Editing a minibinder against DNA polymerase III subunit chi

The target was bacterial DNA polymerase III subunit chi: MAEIQFFHLTEGPVVATLPVLLGRSLDRGWQVVVRGTDVGRLAALDLDLWRRDDGFLPHGLAGGPHDALQPVLLTAANDLPPCDCLICIDMATATASECAATARTVLIFDGNDMQALDHARAQWKALTGQGIPASYFAQEDGRWVKKAEKI

The starting design was a 91-residue minibinder: MSEKEFTEEELKAILRLKEIYFPLIDDIIESVRKEFGGKVTLEEVEEVIKELAEQGGEKAELLRELLEILAEHPKSFRKLLEHVLAVVKRQ

Predicted complex (target, then binder):
């Protein structure tokens, strides 16, 4: 069942939020791709995720010798390996095809950045207009609370 | 929201972990497949890892180093087992 979930980030950086989503995905036995738009920012995220105190999250930046083993692969590429979950950050775009090919697509956007807001709104409109079910979540006291959906 | 910069010690530790983890996982996967094939339990994966860690040689020493690094976090060894199992089951 294809769907996209929009996460309106307002409390801290993506690296503080992403481990929970990744951990839940890995607990399901899923392969995850995290798509961003800047290799440098992805490389920094890769190192930050290895530093996490609250759990071990095996992962890697795409382009190394072990991409096929990665349960979580960080990439800026247009072509994606097969994955159960696609997480778009940093104004990366998901297509309707990609949403349909995964069990779950997530778009995390910076609520304090007008360009990120505009990008997320455009993605919502385009994907729901193509029949992809969508849900929208906002942060309240460190928790993700569903605020809207279109089925 | 604190830190973002890595100390030299933190960066060295992270790079060491990245350097040793995935090659060792490849070796563990190969050993699990050789002994149990694709039908394996988490408990059987754990047995293979323990056997490998008790051997002599450089790879066993690296594996013991990895296990010491992972022991600092309560869920880390289970995540290693789950990672191996997930890859073994996909083939």
């Amino acid at each position: 069942m294809a769907e996209i979930q929009f996460f309106h980030l307002t409390e801290g950086p993506v690296v503080a939020t992403l481990p929970v989503l990744l951990g839940r995905s890995l607990d399901r036995g899923w392969q995850v791709v995290v798509r961003g738009t800047d290799v440098g920012r992805l490389a920094a995220l890769d190192l930050d995720l290895w530093r996490r105190d609250d759990g071990f999250l095996p992962h890697g930046l795409a382009g190394g010798p072990h991409d096929a083993l990665q349960p979580v692969l960080l990439t800026a590429a247009n072509d994606l390996p097969p994955c159960d979950c696609l997480i778009c950050i940093d104004m990366a775009t998901a297509t309707a095809s990609e949403c349909a090919a995964t069990a779950r697509t997530v778009l995390i956007f910076d609520g304090n950045d007008m360009q990120a807001l505009d990008h997320a709104r455009a993605q919502w409109k385009a994907l729901t207009g193509q029949g992809i079910p969508a849900s929208y979540f906002a942060q309240e006291d460190g928790r993700w609370v569903k605020k809207a959906e279109k089925i | 929201m604190s830190e973002k910069e890595f100390t030299e010690e933190e960066l060295k530790a992270i790079l060491r972990l990245k350097e040793i983890y995935f090659p060792l996982i490849d070796d563990i996967i190969e050993s699990v497949r050789k002994e149990f094939g694709g039908k394996v339990t988490l408990e059987e994966v754990e047995e293979v890892i323990k056997e490998l860690a008790e051997q002599g040689g450089e790879k066993a020493e690296l594996l013991r180093e990895l296990l010491e690094i992972l022991a600092e976090h309560p869920k880390s060894f289970r995540k290693l087992l789950e990672h191996v199992l997930a890859v073994v089951k996909r083939q």

All structures and effects on binding described here were computational predictions, and none was measured.

Round 1 paired the binder edits Leu11→Phe and His83→Leu. Leu11, in helix 1, had touched target Leu47, while His83, in helix 4, had rested against target Pro58 and Pro71 and hydrogen-bonded to the backbone of target Leu69. Following these edits, the complex showed greatly impaired predicted binding. The variant could not be placed reliably on the target, so its contacts were unknown. Leucine could not have kept the side-chain hydrogen bond, but either edit might have been responsible. The starting design remained the baseline.

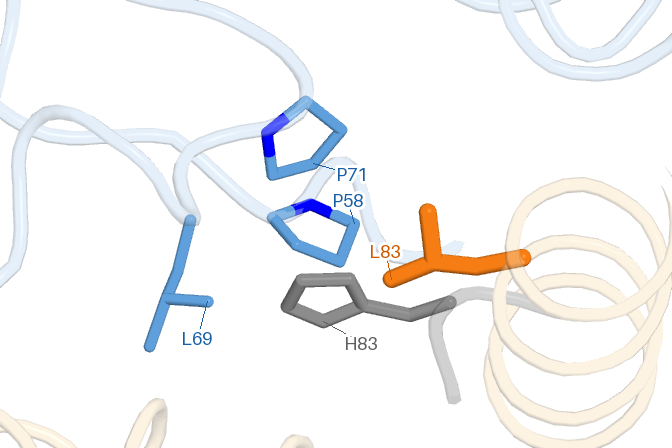
His83→Leu is shown with the old side chain in gray, the new one in orange, and target Pro58, Leu69 and Pro71 in blue. In every panel, a dashed line is a polar contact in that particular model; the discussion ignores those that don't recur across predictions.

Round 2 made Arg90→Thr in helix 4, where the arginine had contacted target Gln31 and hydrogen-bonded to the backbone of target Gly29. In this variant, the modelled association was far weaker than in the baseline. No trustworthy binding arrangement emerged, and the edit was dropped. Threonine was probably too short to reach the arginine's polar partners.

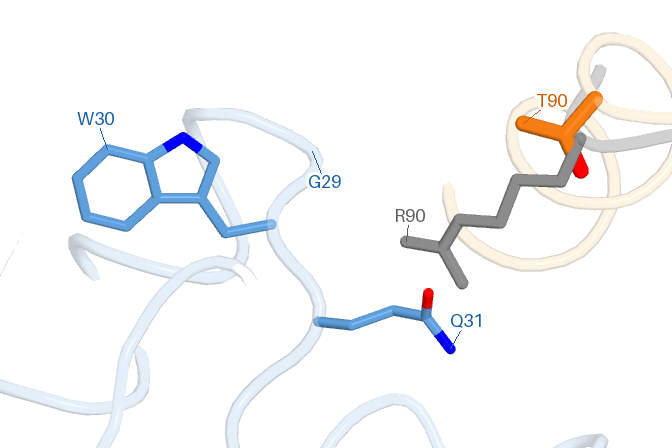
Arg90→Thr is shown near target Gly29, Trp30 and Gln31, with the variant laid onto the earlier design's pose.

Round 3 tested His83→Thr alone, at the position facing target Pro58, Pro71 and the Leu69 backbone. Predicted binding worsened sharply. The binder's placement was again uncertain, and histidine stayed. Threonine can form hydrogen bonds, so the result suggested that polarity without sufficient reach was inadequate here.

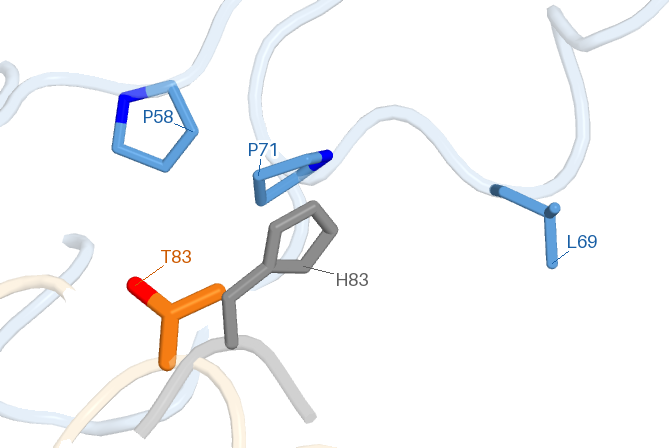
His83→Thr is shown with target Pro58, Leu69 and Pro71.

Round 4 combined Pro23→Ala, His73→Asp and His83→Gln. Pro23, in helix 1, had leaned on target His66, the loop residue His73 had grazed target Arg52 and Asp53, and His83 had made the contacts already described. With these edits, the binder was predicted to bind more tightly, and it became the baseline.

Gln83 preserved both the packing on the target prolines and the hydrogen bond to the Leu69 backbone, plausibly because glutamine offers a polar group at about histidine's reach. Ala23 had no persistent contact, and Asp73 only brushed target Gly55. Elsewhere, binder Tyr21 gained packing on target Trp50 and a hydrogen bond to target Gln70, binder Ile29 met target Leu69, and binder Leu11 left target Leu47. No single edit could be credited.

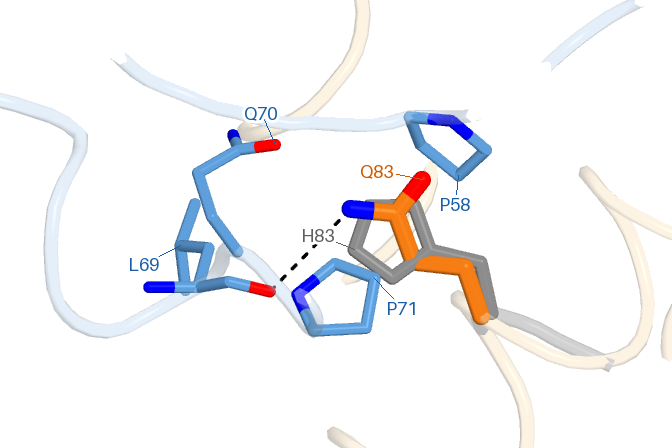
His83→Gln is shown with target Pro58, Leu69, Gln70 and Pro71.

Round 5 introduced Asp26→Glu in helix 1 and Glu54→Lys in helix 2. Asp26 had packed against and hydrogen-bonded to target His66, whereas Glu54 had no lasting target contact. The resulting design was a tighter predicted binder than the baseline, and both edits were carried forward. Glu26 lay against target His66 and Leu69 without the hydrogen bond, and Lys54 stayed off the interface. The extra methylene at position 26 may have improved packing, although the charge reversal at position 54 could also have contributed.

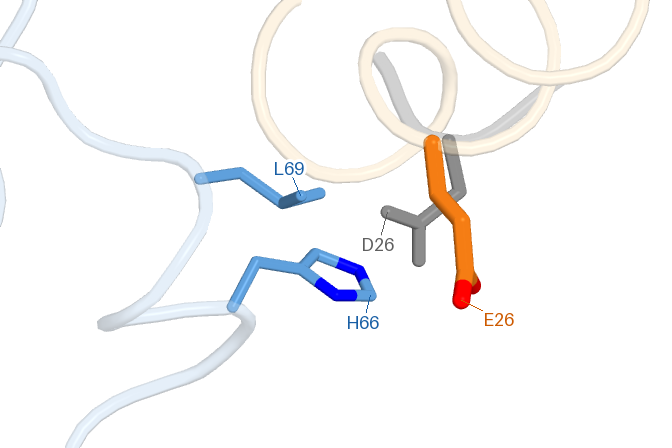
Asp26→Glu is shown with target His66 and Leu69.

Round 6 made Ile14→Leu in helix 1, where isoleucine had sat against target Trp50 and Arg51. Following this edit, the complex showed essentially unchanged predicted binding, and the baseline stood. Leu14 touched target Leu47 and Trp50, while binder Leu17 lost contact with target Arg52. This patch seemed to accept either shape of branched hydrophobic side chain.

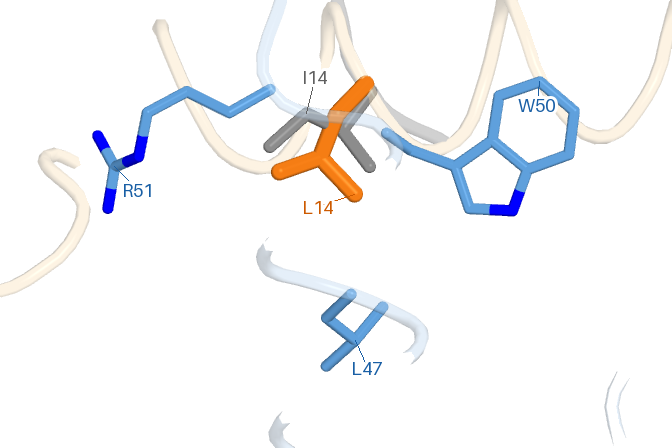
Ile14→Leu is shown with target Leu47, Trp50 and Arg51.

Round 7 tried Leu80→Tyr in helix 4, where leucine had contacted target Phe56. In this variant, the computed association was about as strong as in the baseline, so leucine was retained. Tyr80 also met target Phe56, and its ring and hydroxyl apparently added little to the existing nonpolar contact.

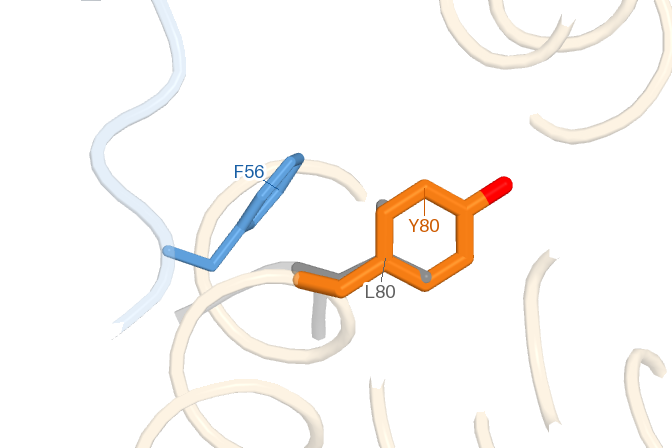
Leu80→Tyr is shown with target Phe56.

Round 8 joined Leu15→Lys in helix 1 with Glu72→Lys in helix 3. Leu15 had skimmed target Leu47, and Glu72 had formed a salt bridge with target Arg52. Predicted binding held at about the same level, and neither edit was adopted. Lys15 made no stable contact, Lys72 scarcely reached target Arg52, and binder Phe22 gained a backbone hydrogen bond with target His66. The salt bridge seemed dispensable, unless other changes offset its loss.

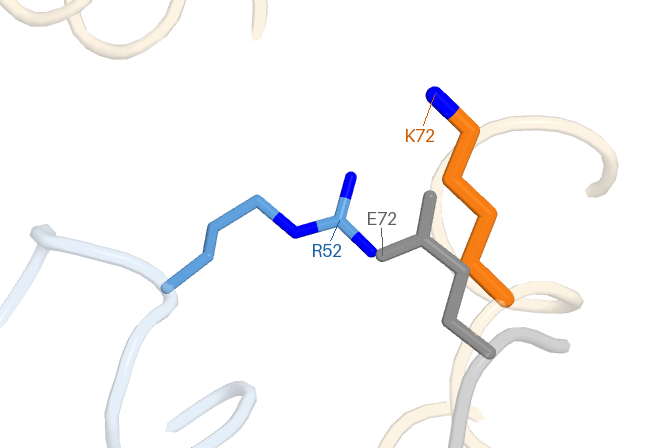
Glu72→Lys is shown with target Arg52.

Round 9 placed Ser76→Leu and Arg90→Glu in helix 4. Ser76 had packed against target Phe56 and hydrogen-bonded to its backbone, and Arg90 had lain against target Gln31. With these edits, the binder was expected to bind far less tightly, and both were discarded. Leu76 contacted target Gly55 and Phe56 without the hydrogen bond, and Glu90 hardly touched Gln31. Binder Ile14 gained target Leu47, while binder Leu17 lost target Arg52. Removing the arginine was a plausible cause, given round 2, but added bulk at position 76 could also have hurt.

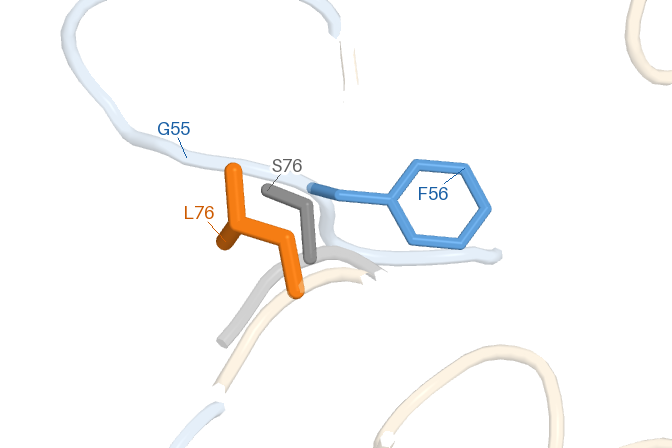
Ser76→Leu is shown with target Gly55 and Phe56.

Round 10 evaluated Lys18→Ile in helix 1. The lysine had formed a salt bridge with target Asp46 and rested on target Trp50. The resulting design was about as tight a predicted binder as the baseline, which stayed in place. Ile18 kept the Trp50 contact without the salt bridge, and binder Phe22 moved from target Pro65 to His66. Covering the tryptophan may have mattered more here than pairing charges.

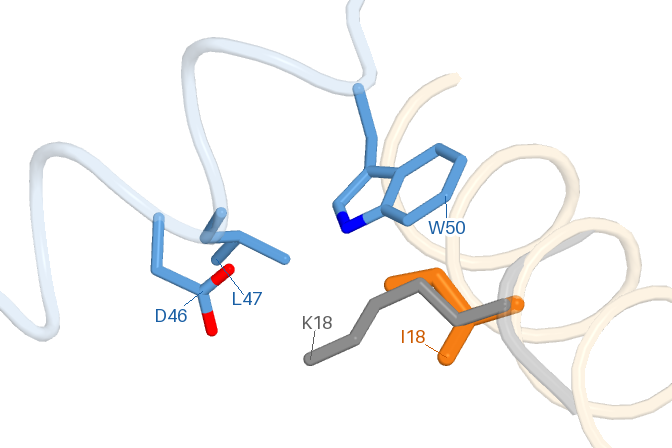
Lys18→Ile is shown with target Asp46, Leu47 and Trp50.

Round 11 combined Glu26→Gln with Leu70→Tyr. Glu26 had touched target His66 and Leu69, and Leu70, in helix 3, had packed against target Phe56. Following these edits, the complex showed impaired predicted binding, and neither was kept. Gln26 retained only His66, and Tyr70 made marginal contact with Phe56. Among other shifts, binder Tyr21 left target Pro58, binder Glu72 lost its salt bridge, and binder Glu3 approached the like-charged target Asp48. Looser packing around Phe56 may have contributed, but the edits were not tested separately.

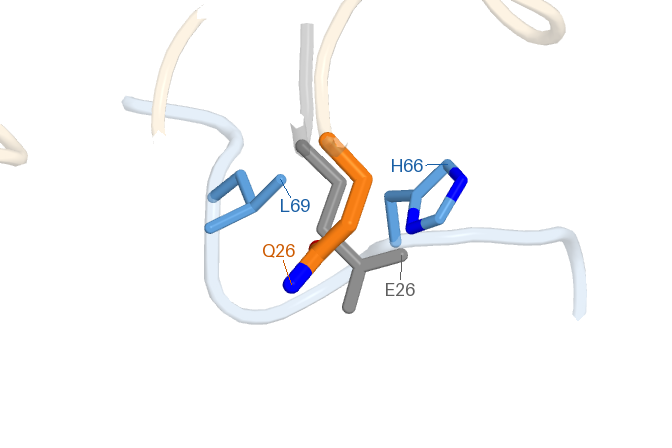
Glu26→Gln is shown with target His66 and Leu69.

Round 12 made Ser76→Gly, removing the side chain that had touched target Phe56 and hydrogen-bonded to its backbone. In this variant, the modelled association was stronger, and it became the baseline. Gly76 only grazed Phe56, but binder Asp73 now hydrogen-bonded to that residue's backbone. Binder Lys79 shifted from target Phe56 to Leu57. A like-charge pairing between binder Glu82 and target Asp27 disappeared, while another arose between binder Lys4 and target Arg51. Glycine probably made room for the neighboring binder loop to settle against the target.

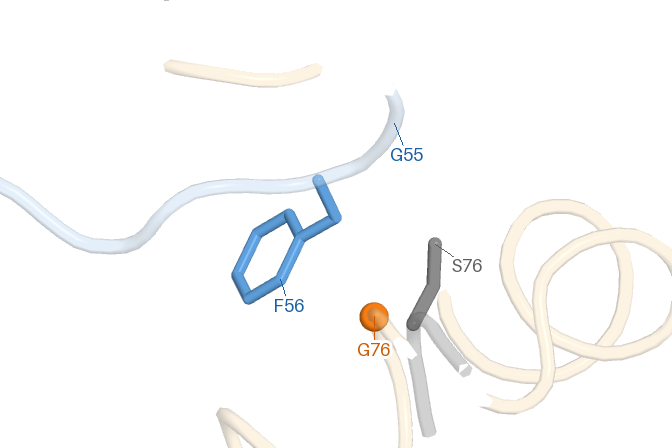
Ser76→Gly is shown with target Gly55 and Phe56.

Round 13 brought together Leu17→Phe, Leu80→Met and Gln83→Met. Leu17, in helix 1, had contacted target Trp50 and Phe56, Leu80 had touched Phe56, and Gln83 had packed against target Pro71 while hydrogen-bonding to the Leu69 backbone. Predicted binding worsened greatly, leaving the baseline unchanged.

The binder shifted on the target. Phe17 kept the same partners, Met80 added target Pro58, and Met83 lay against target Leu26 and Pro58. Despite new contacts elsewhere, binder Tyr21 lost target Phe56 and binder Phe22 lost target Trp50. Losing the hydrogen bond at position 83 may have let the binder slide, although the other edits could have shared the blame.

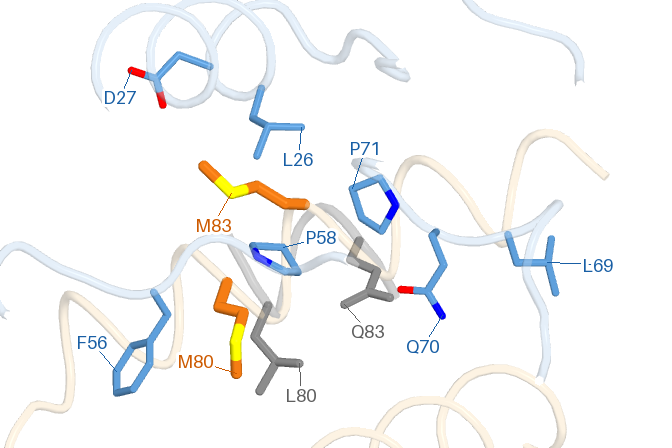
Gln83→Met and Leu80→Met are shown with target Leu26, Asp27, Phe56, Pro58, Leu69, Gln70 and Pro71.

Round 14 made Glu10→Ile and Glu26→Met in helix 1. Glu10 had only brushed target Arg51, and Glu26 had rested on target His66. With these edits, the binder was predicted to bind much less tightly, and both were dropped. No reliable placement was found, so contacts could not explain the loss or assign it to either edit.

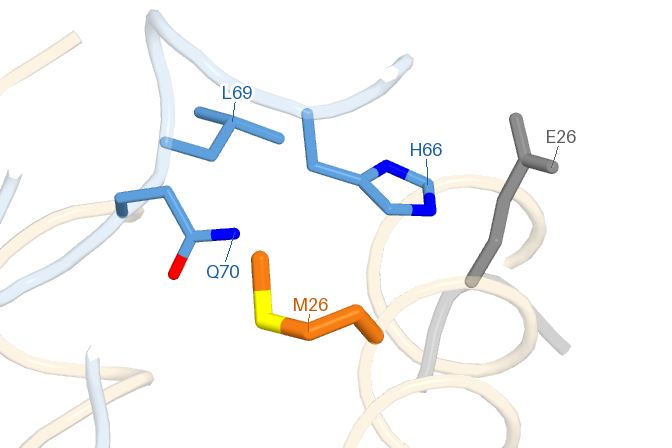
Glu26→Met is shown with target His66, Leu69 and Gln70.

Round 15 paired Leu17→Val with Asp73→Ser. Leu17 had packed against target Trp50 and Phe56, and Asp73 had hydrogen-bonded to the Phe56 backbone. The resulting design was a far looser predicted binder than the baseline and was set aside. Val17 kept both aromatic partners and added target Arg52, whereas Ser73 merely skimmed target Gly55 and Phe56. Binder Arg90 traded a hydrogen bond to the target Ala68 backbone for packing on Gln31, and binder Glu82 again approached target Asp27. The lost hydrogen bonds offered a likely explanation, though valine's smaller size might also have counted.

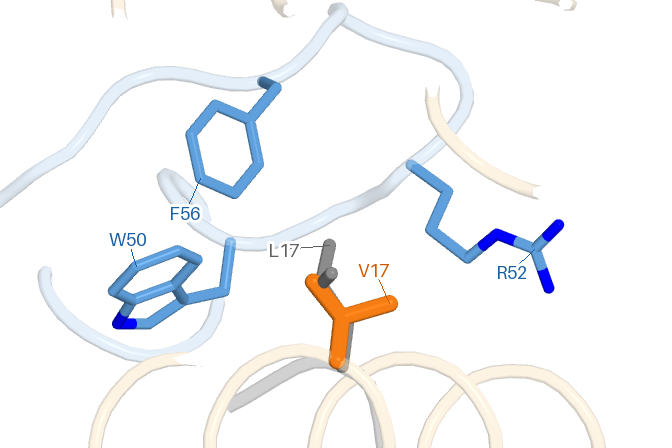
Leu17→Val is shown with target Trp50, Arg52 and Phe56.

The best design overall came from round 12 and carried Pro23→Ala, Asp26→Glu, Glu54→Lys, His73→Asp, Ser76→Gly and His83→Gln. Its predicted binding was far better than that of the starting design, and its interface was modelled with confidence.

Its sequence was: MSEKEFTEEELKAILRLKEIYFALIEDIIESVRKEFGGKVTLEEVEEVIKELAKQGGEKAELLRELLEILAEDPKGFRKLLEQVLAVVKRQ

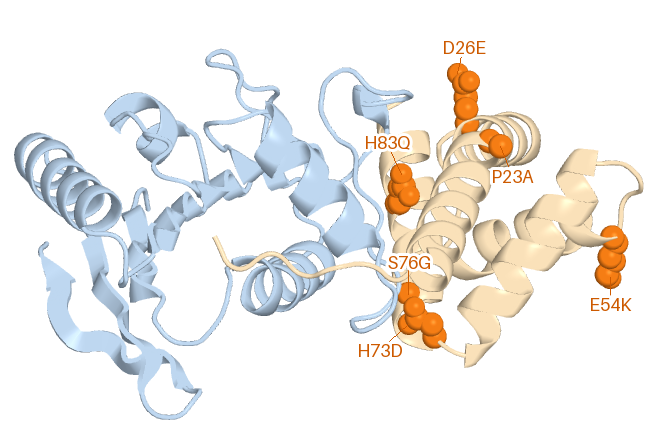
The whole final complex is shown with the target in pale blue, the binder in pale orange, and side chains that differ from the start as orange spheres.

The predictions favored a binder that covered target Trp50 and Phe56 with nonpolar surface, supplied by binder Ile14, Leu17, Tyr21, Phe22, Leu70 and Leu80. Binder Phe6 extended this surface to target Leu47, and binder Ile29 and Val87 covered target Leu69. Leucine at binder position 14, isoleucine at 18 and tyrosine at 80 were tolerated without benefit, and the salt bridges from positions 18 and 72 appeared optional.

Around that surface, the predictions favored polar side chains able to reach the target's backbone: glutamine at binder position 83, arginine at 90 and, less certainly, aspartate at 73, with glycine at 76 leaving room nearby. Glutamate at 26, beside target His66, also appeared suitable, although it was never tested alone. The clearest things to avoid were threonine at 83 or at 90. Combined edits also cautioned against nonpolar residues at 83, bulk at 76, tyrosine at 70, and replacing Leu17 or the glutamates at 10 and 26.